# Tuning a minibinder against a clostridial RusA nuclease

The starting design was a helical minibinder of 79 residues, modelled against the strands and neighbouring loops of a RusA family crossover junction endodeoxyribonuclease from Clostridia. All structures and effects described here were computed, with nothing measured by experiment.

Target sequence: MAIEFFLHMLPPTSTHQMKKVRVVKGKPVFYEPAELKAVRSKLTAHLSRHVPDEKYTSAVRLVTKWCFPISGKHQDGEYKTSKPDTDNLQKMLKDVMTDLGFWKDDALVASEIIEKFWAMIPGIYISIESLE

Starting binder: QEDALDKFLDLIAKLIGRSPYAGSFLYKLKKFKAEITGYTEEEAESIFYNFFEKLRNGTATDEELEKFAKVFKEFLKSQ

In silico complex, binder last:
Amino acid sequence: MAIEFFLHMLPPTSTHQMKKVRVVKGKPVFYEPAELKAVRSKLTAHLSRHVPDEKYTSAVRLVTKWCFPISGKHQDGEYKTSKPDTDNLQKMLKDVMTDLGFWKDDALVASEIIEKFWAMIPGIYISIESLE
Amino acid sequence: QEDALDKFLDLIAKLIGRSPYAGSFLYKLKKFKAEITGYTEEEAESIFYNFFEKLRNGTATDEELEKFAKVFKEFLKSQ
């Protein structure tokens, strides 16, 4: 089984931030910054309509293509070699997709291809393919 | 507008997902459009730039989405 779709949104530019620490009544408390919560909420909203009727329960290949809006002298389809890092983008995406129920466990993602581009049409291409 | 936009985005997924187009599908698309219409590549590029700006702004009309979806479908068939 294979699904593919394109999320028409600006890819996040703030992806992985260590949870911040605040002192409350003399004790440290970890919390997620509001900016990061907003990014996760936006991803959740865009992904929710693409959740498959039946979650994946065996190995999958996940392909993601992160299409950032062109800036400077960059061209459509040129690989983006600046922040954010692909691993940070992917971790946040997989966390959200797991919470939404795309797969039983993100450990099933046995194969990943992650690409990052400058693009005329900003968004996130996602495909999931059963390896069985 | 939801239907037209959703259908258009499905075509975008197919274009971006193809291995040969992972990175520069707009260059190939503008050459294709120029070839079938007789526009120069510069004219085709200008037309696509204007449409993509409307897409980013959310101001593309259903008519524009359907028009460009037809071009994208023809491009996909030609590959």

The binder's first helix laid Leu9, Ile12, Ala13 and Ile16 around target Phe6, while binder Asp6 formed a salt bridge with target Arg49. Binder Ser24 and Leu26 hydrogen-bonded to target Asp76. From the third helix, Tyr49, Phe52 and Arg56 covered the target's Met120 to Pro122 loop, and Leu55 rested against target His8.

## Trial 1: Leu9 to Gln, Leu26 to Phe, Leu55 to Gly

This variant's predicted grip was far looser than that of the starting design, which remained the reference, meaning the best design so far. Binder Leu9 and Leu55 had both leaned on target His8, and Leu26 on target Asp76 and Met120. The variant could not be placed reliably, so lost hydrophobic packing is only a plausible explanation.

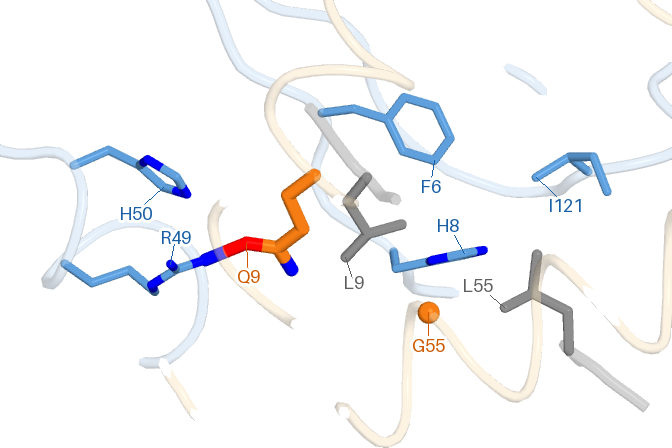
Binder Leu9 to Gln and Leu55 to Gly near target Phe6, His8 and Ile121, with old side chains gray, new ones orange and target residues blue. Here and below, any dashes link polar atoms that lie close in one sampled model; a bond that most other predictions lack is treated as absent in the text.

## Trial 2: Leu9 to Ile, Gly23 to Pro, Phe52 to Asp

Taken together, these changes appeared to disfavor predicted binding and were dropped. No trustworthy pose emerged. Binder Phe52 had covered target Met120 and Ile121, a greasy surface where a carboxylate would probably be costly to bury, though the branched Ile9 or rigid Pro23 could also have hurt.

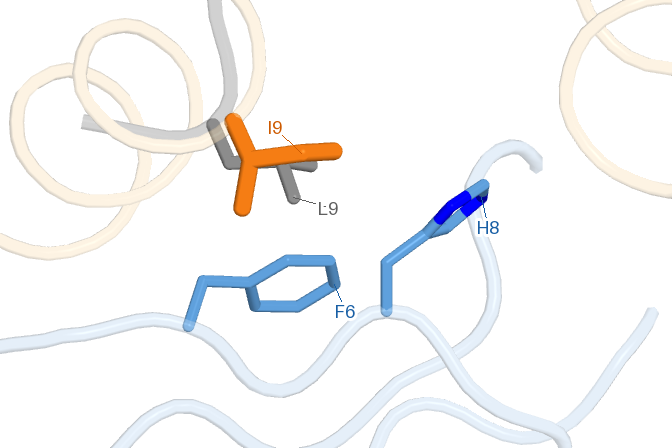
Binder Leu9 to Ile beside target Phe6 and His8.

## Trial 3: Ile12 to Val, Pro20 to Tyr

With this pair included, the binder was predicted to outbind the reference, and both changes were carried forward. Binder Val12 kept isoleucine's contacts with target Phe6 and Ile121 despite being a carbon smaller. In the loop after the first helix, Pro20 had made no lasting contact, and Tyr20 only grazed target Lys65. These small differences did not explain the gain.

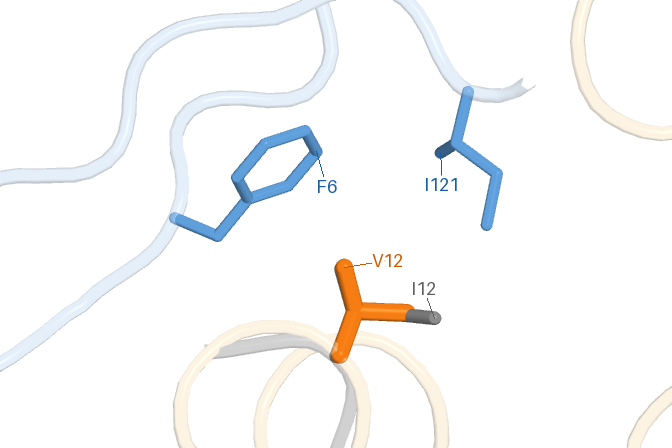
Binder Ile12 to Val beside target Phe6 and Ile121.

## Trial 4: Leu5 to Lys, Tyr21 to Ala, Phe52 to Trp

The modelled grip was much looser than before, so the reference stood. Binder Trp52 retained target Ile121 but lost Met120, and Ala21 gave up tyrosine's packing against target Tyr79 and Phe117. Binder Lys5 merely brushed target His8. Nearby, binder Leu55 lost a backbone hydrogen bond to target His8 and Arg56 left target Pro122, suggesting that the larger ring disturbed the third helix's fit.

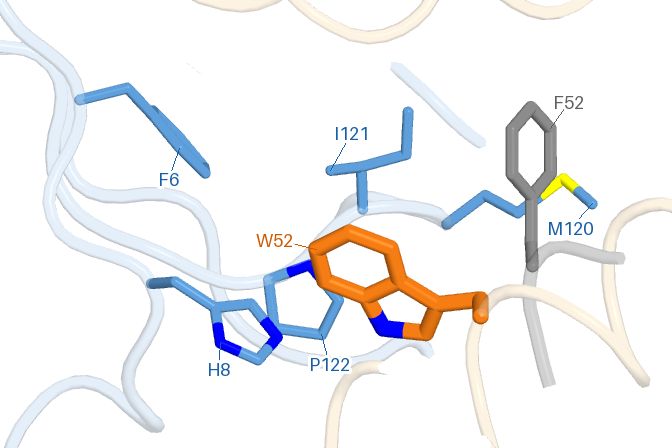
Binder Phe52 to Trp near target Met120, Ile121 and Pro122.

## Trial 5: Val12 to Phe, Ala13 to Gly

As a pair, these appeared to disfavor computed binding strongly, and neither was kept. Binder Phe12 reached the same target residues as valine, Phe6 and Ile121, so its bulk found no new partner. Binder Gly13 lost alanine's packing against target Phe5 and Tyr125. Crowding, the missing methyl group and glycine's poor helix propensity are all possible causes.

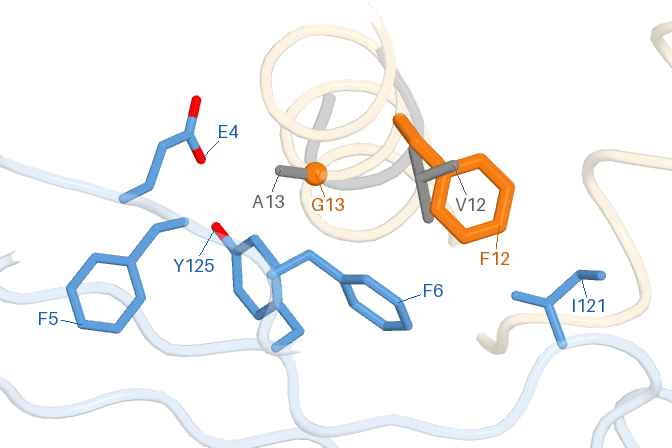
Binder Val12 to Phe and Ala13 to Gly near target Phe5, Phe6, Ile121 and Tyr125.

## Trial 6: Phe8 to Leu, Tyr21 to Gly, Lys77 to Asp

Carrying all three, the binder was expected to outbind the reference by a wide margin, and it became the new reference. Binder positions 8 and 77 had no persistent target contact before or after. Gly21 only skimmed target Tyr79 and Phe117, where tyrosine had packed, but its neighbours gained hydrogen bonds: binder Tyr20 to target Lys65, and Ser24 to target Asp76. Glycine may have let the loop settle more closely, although its effect was not isolated.

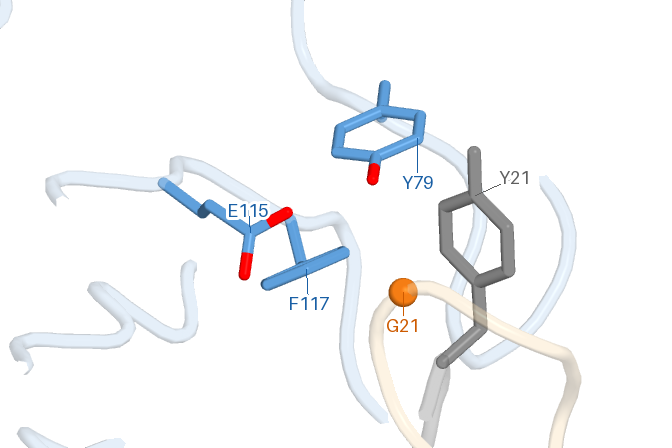
Binder Tyr21 to Gly near target Tyr79, Glu115 and Phe117, with the old binder laid onto the new pose.

## Trial 7: Ile16 to Val, Gly17 to Asp, Ala22 to Gly

This variant's predicted hold was looser, and it was set aside. Binder Val16 lost isoleucine's contact with target Cys67 and its backbone hydrogen bond to target Lys65. Binder Asp17 gained a salt bridge with that lysine but also sat near target Glu4, where repulsion may have offset the benefit. Binder position 22 stayed out of contact. New interactions elsewhere, including a salt bridge from binder Lys14 to target Glu4, did not rescue the design.

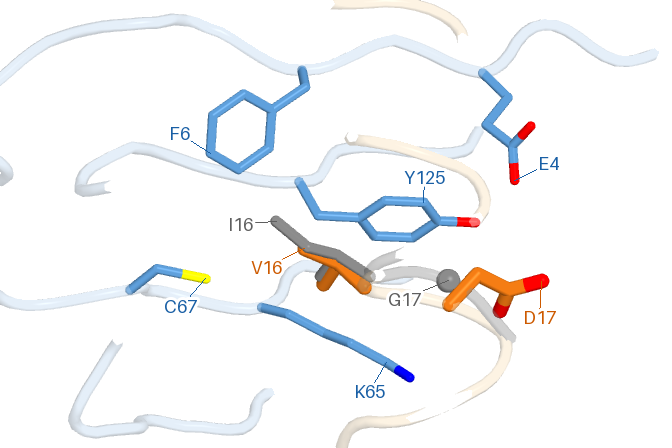
Binder Ile16 to Val and Gly17 to Asp near target Glu4, Lys65, Cys67 and Tyr125.

## Trial 8: Val12 to Trp, Gly21 to Met

Together, these changes appeared to weaken modelled binding greatly and were discarded. Binder Trp12 still met target Phe6 and Ile121, but Ile16 came away from target Phe6 and Cys67, as though the large ring had propped up the helix. Binder Met21 made only glancing contacts, and Tyr20 lost its backbone hydrogen bond to target Lys65.

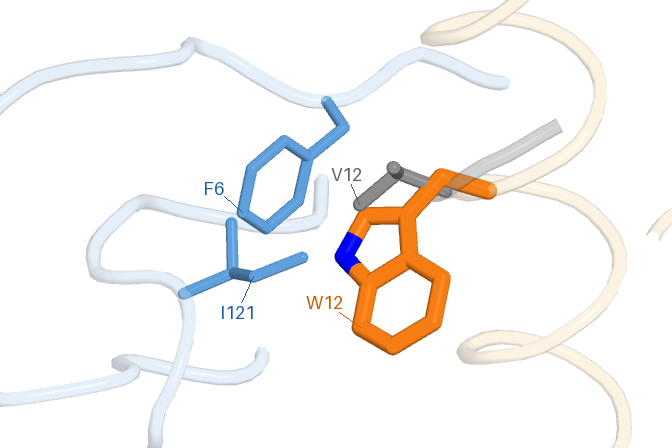
Binder Val12 to Trp beside target Phe6 and Ile121.

## Trial 9: Leu15 to Phe, Gly17 to Asp, Glu35 to Lys

With these included, the binder was predicted to fall far short of the reference, which stayed in place. Of the original residues, only binder Gly17 had engaged the target, through a backbone hydrogen bond to Lys65. Aspartate there had now featured in two losses, but without a dependable pose the cause remained open.

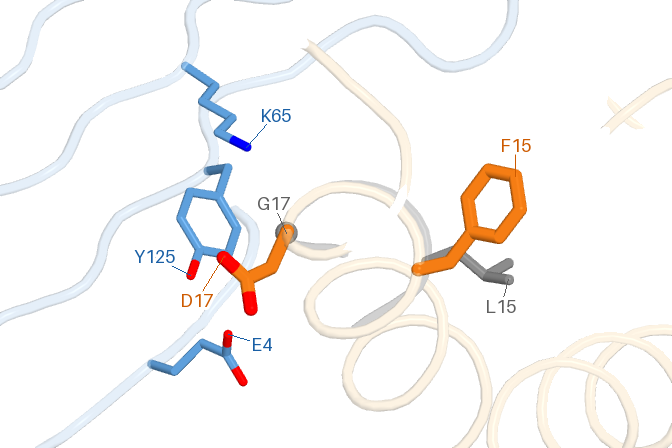
Binder Gly17 to Asp and Leu15 to Phe, shown with target Glu4, Lys65 and Tyr125.

## Trial 10: Ile16 to Val, Gly23 to His, Arg56 to Gln

The computed grip was far looser, and nothing was carried forward. Binder Val16 again lost target Cys67, while His23 brushed target Gly77 as glycine had, and Gln56 kept arginine's contact with target Pro122. The contacts did not account for so large a drop. Reduced loop freedom or the lost positive charge might have contributed.

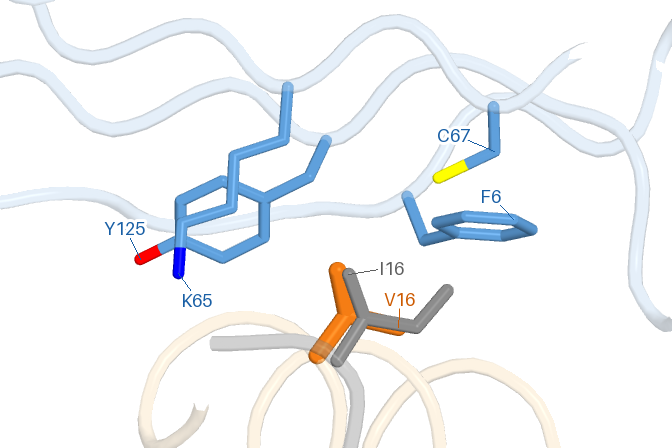
Binder Ile16 to Val among target Phe6, Lys65, Cys67 and Tyr125.

## Trial 11: Asp6 to Gln, Leu9 to Thr, Gly21 to Val

Taken as a set, these appeared strongly unfavorable for predicted binding, leaving the reference unchanged. Neutral binder Gln6 lost the salt bridge to target Arg49, and the shorter Thr9 scarcely reached target Phe6 and His8. Binder Val21 grazed target Lys65, while Tyr20 lost its hydrogen bond to that lysine and Ile16 its packing against target Lys65 and Cys67. Both ends of the first helix seemed to have loosened.

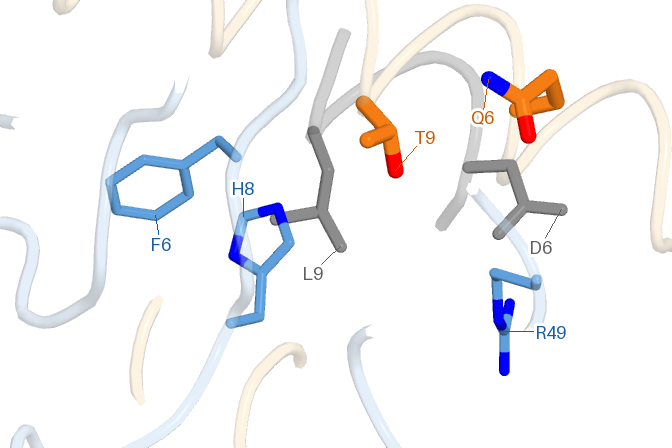
Binder Asp6 to Gln and Leu9 to Thr near target Phe6, His8 and Arg49.

## Trial 12: Glu2 to Gln, Ile16 to Val, Lys30 to Tyr

With these three in place, the binder was predicted to outbind the reference and replaced it. Binder positions 2 and 30 made no sustained target contact in either form. Val16 kept packing against target Phe6, Lys65 and Tyr125 but lost Cys67 and the backbone bond to Lys65. Binder Ala13 gained contact with target Glu4, and Ser24 lost its bond to the backbone of target Asp76. The contacts left the gain unexplained, but valine at position 16 was evidently tolerable in this company.

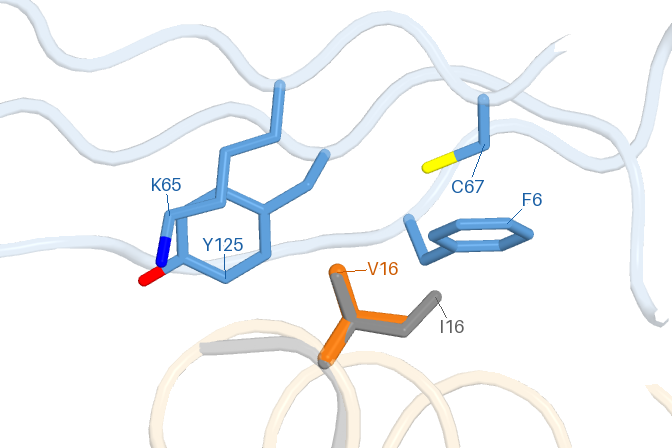
Binder Ile16 to Val, shown with target Phe6, Lys65, Cys67 and Tyr125.

## Trial 13: Tyr20 to Gln, Phe25 to Ala, Leu55 to Gln

The variant's modelled grip was much looser, and it was rejected. In the reference, binder Tyr20 lay against target Cys67, Asp76, Gly77, Phe117 and Ala119, hydrogen-bonding to Lys65 and Asp76. Glutamine kept none of this, suggesting that the site suited a broad ring with a polar tip. Binder Gln55 held target His8 but lost Ile121, and Ala25 lost a faint contact with target Asp76. The whole binder also shifted, making blame hard to divide.

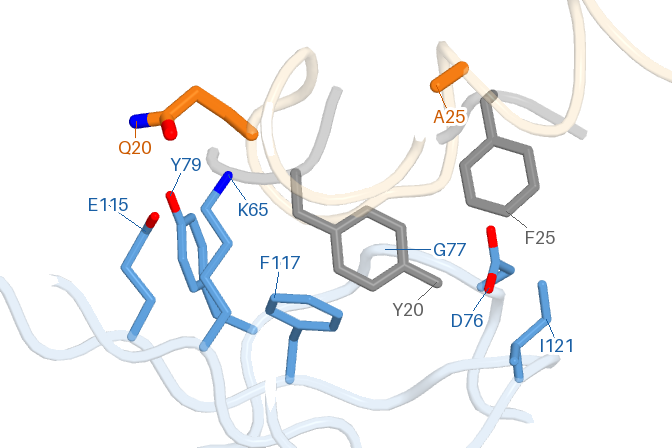
Binder Tyr20 to Gln and Phe25 to Ala near target Lys65, Asp76, Tyr79 and Phe117.

## Trial 14: Leu5 to Met, Ser24 to Glu, Leu55 to Ala

In combination, these appeared to disfavor computed binding heavily, and none was retained. Binder Ser24 had hydrogen-bonded to target Asp76, whereas Glu24 stayed clear, perhaps through size or charge repulsion. Binder Ala55 lost leucine's packing against target Ile121 and hardly reached His8, while Met5 lost a light touch on the same histidine. Binder Leu26 also came off target Met120.

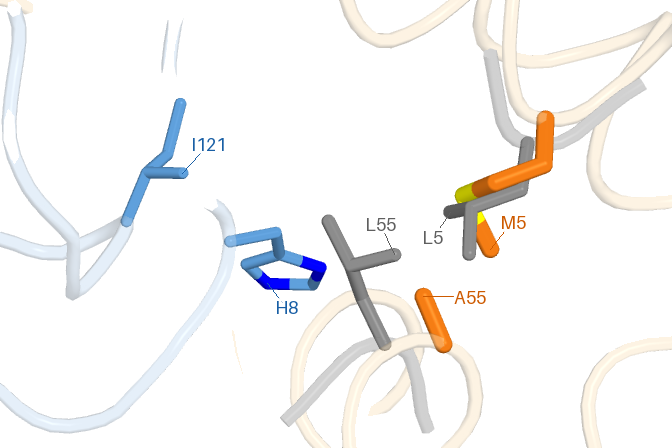
Binder Leu55 to Ala and Leu5 to Met near target His8 and Ile121.

## Trial 15: Gly21 to Lys, Ser24 to Tyr, Arg56 to Leu

As long as it carried these changes, the binder was expected to trail the reference badly, so they were dropped. Large side chains replaced two small loop residues, including the serine bonded to target Asp76, and leucine replaced the arginine lying against target Pro122. The loop may have been overcrowded, but the pose was too uncertain to tell.

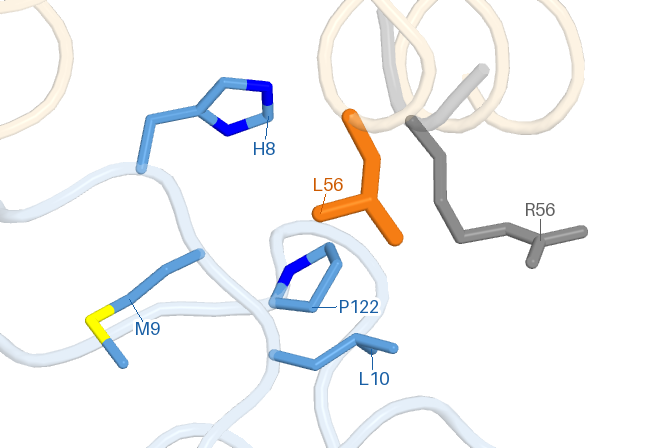
Binder Arg56 to Leu near target His8, Leu10 and Pro122.

## Trial 16: Asp6 to Glu, Gly17 to Trp, Tyr20 to Thr

The predicted hold was far looser, with no reliable placement, and the reference stood. Binder Glu6 preserved the charge that had paired with target Arg49, making it chemically the mildest change. Likelier causes were the bulk of Trp17, where glycine had bonded to target Lys65, and the loss of binder Tyr20's extensively packed ring.

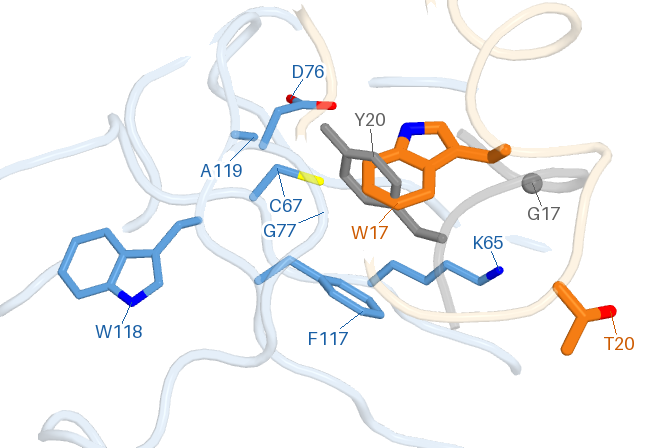
Binder Tyr20 to Thr and Gly17 to Trp near target Lys65, Cys67, Asp76 and Phe117, with the variant laid onto the earlier design's pose.

## Trial 17: Val16 to Ile, Leu26 to Phe

Taken together, these appeared to weaken predicted binding sharply and were not kept. Binder Phe26 packed against target Ile121 instead of Asp76 and Met120. Binder Ile16 and Ser19 gained backbone hydrogen bonds to target Lys65, while Gly17 and Tyr20 lost theirs. Since isoleucine had served in earlier references, phenylalanine was the stronger suspect, though it was never tested alone.

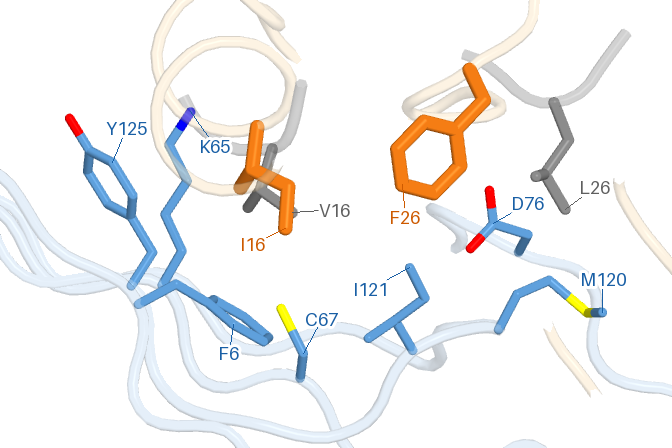
Binder Val16 to Ile and Leu26 to Phe near target Lys65, Asp76, Met120 and Ile121.

## The best design and what the target wants

The best design came from trial 12, with a confidently modelled interface and far better predicted binding than the start. It carried Glu2 to Gln, Phe8 to Leu, Ile12 to Val, Ile16 to Val, Pro20 to Tyr, Tyr21 to Gly, Lys30 to Tyr and Lys77 to Asp.

Final binder: QQDALDKLLDLVAKLVGRSYGAGSFLYKLYKFKAEITGYTEEEAESIFYNFFEKLRNGTATDEELEKFAKVFKEFLDSQ

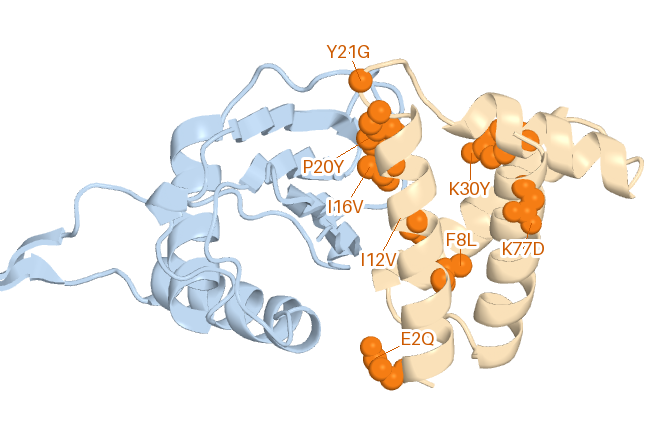
The whole final complex, with the target pale blue, the binder pale orange and side chains that differ from the start as orange spheres.

Because changes always came in groups, preferences at single positions are inferences. Along the binder's first helix, the predictions favored modest hydrophobic side chains (Leu9, Val12, Ala13, and Val or Ile at 16) over target Phe6, His8, Ile121 and Tyr125, with acidic Asp6 facing target Arg49. At the helix end and in the loop, they favored Gly17 beside target Lys65, aromatic Tyr20 against target Cys67 and Phe117, a flexible Gly21, and small, polar Ser24 at target Asp76. Binder Leu26, Tyr49, Phe52 and Leu55 supplied hydrophobic cover for target Met120, Ile121 and His8, with Arg56 against target Pro122.

The predictions went against binders with large rings at 12 or 26, Asp or Trp at 17 or 52, larger residues in place of Gly21, Gly23 or Ser24, and small or polar replacements for Leu9, Tyr20 or Leu55.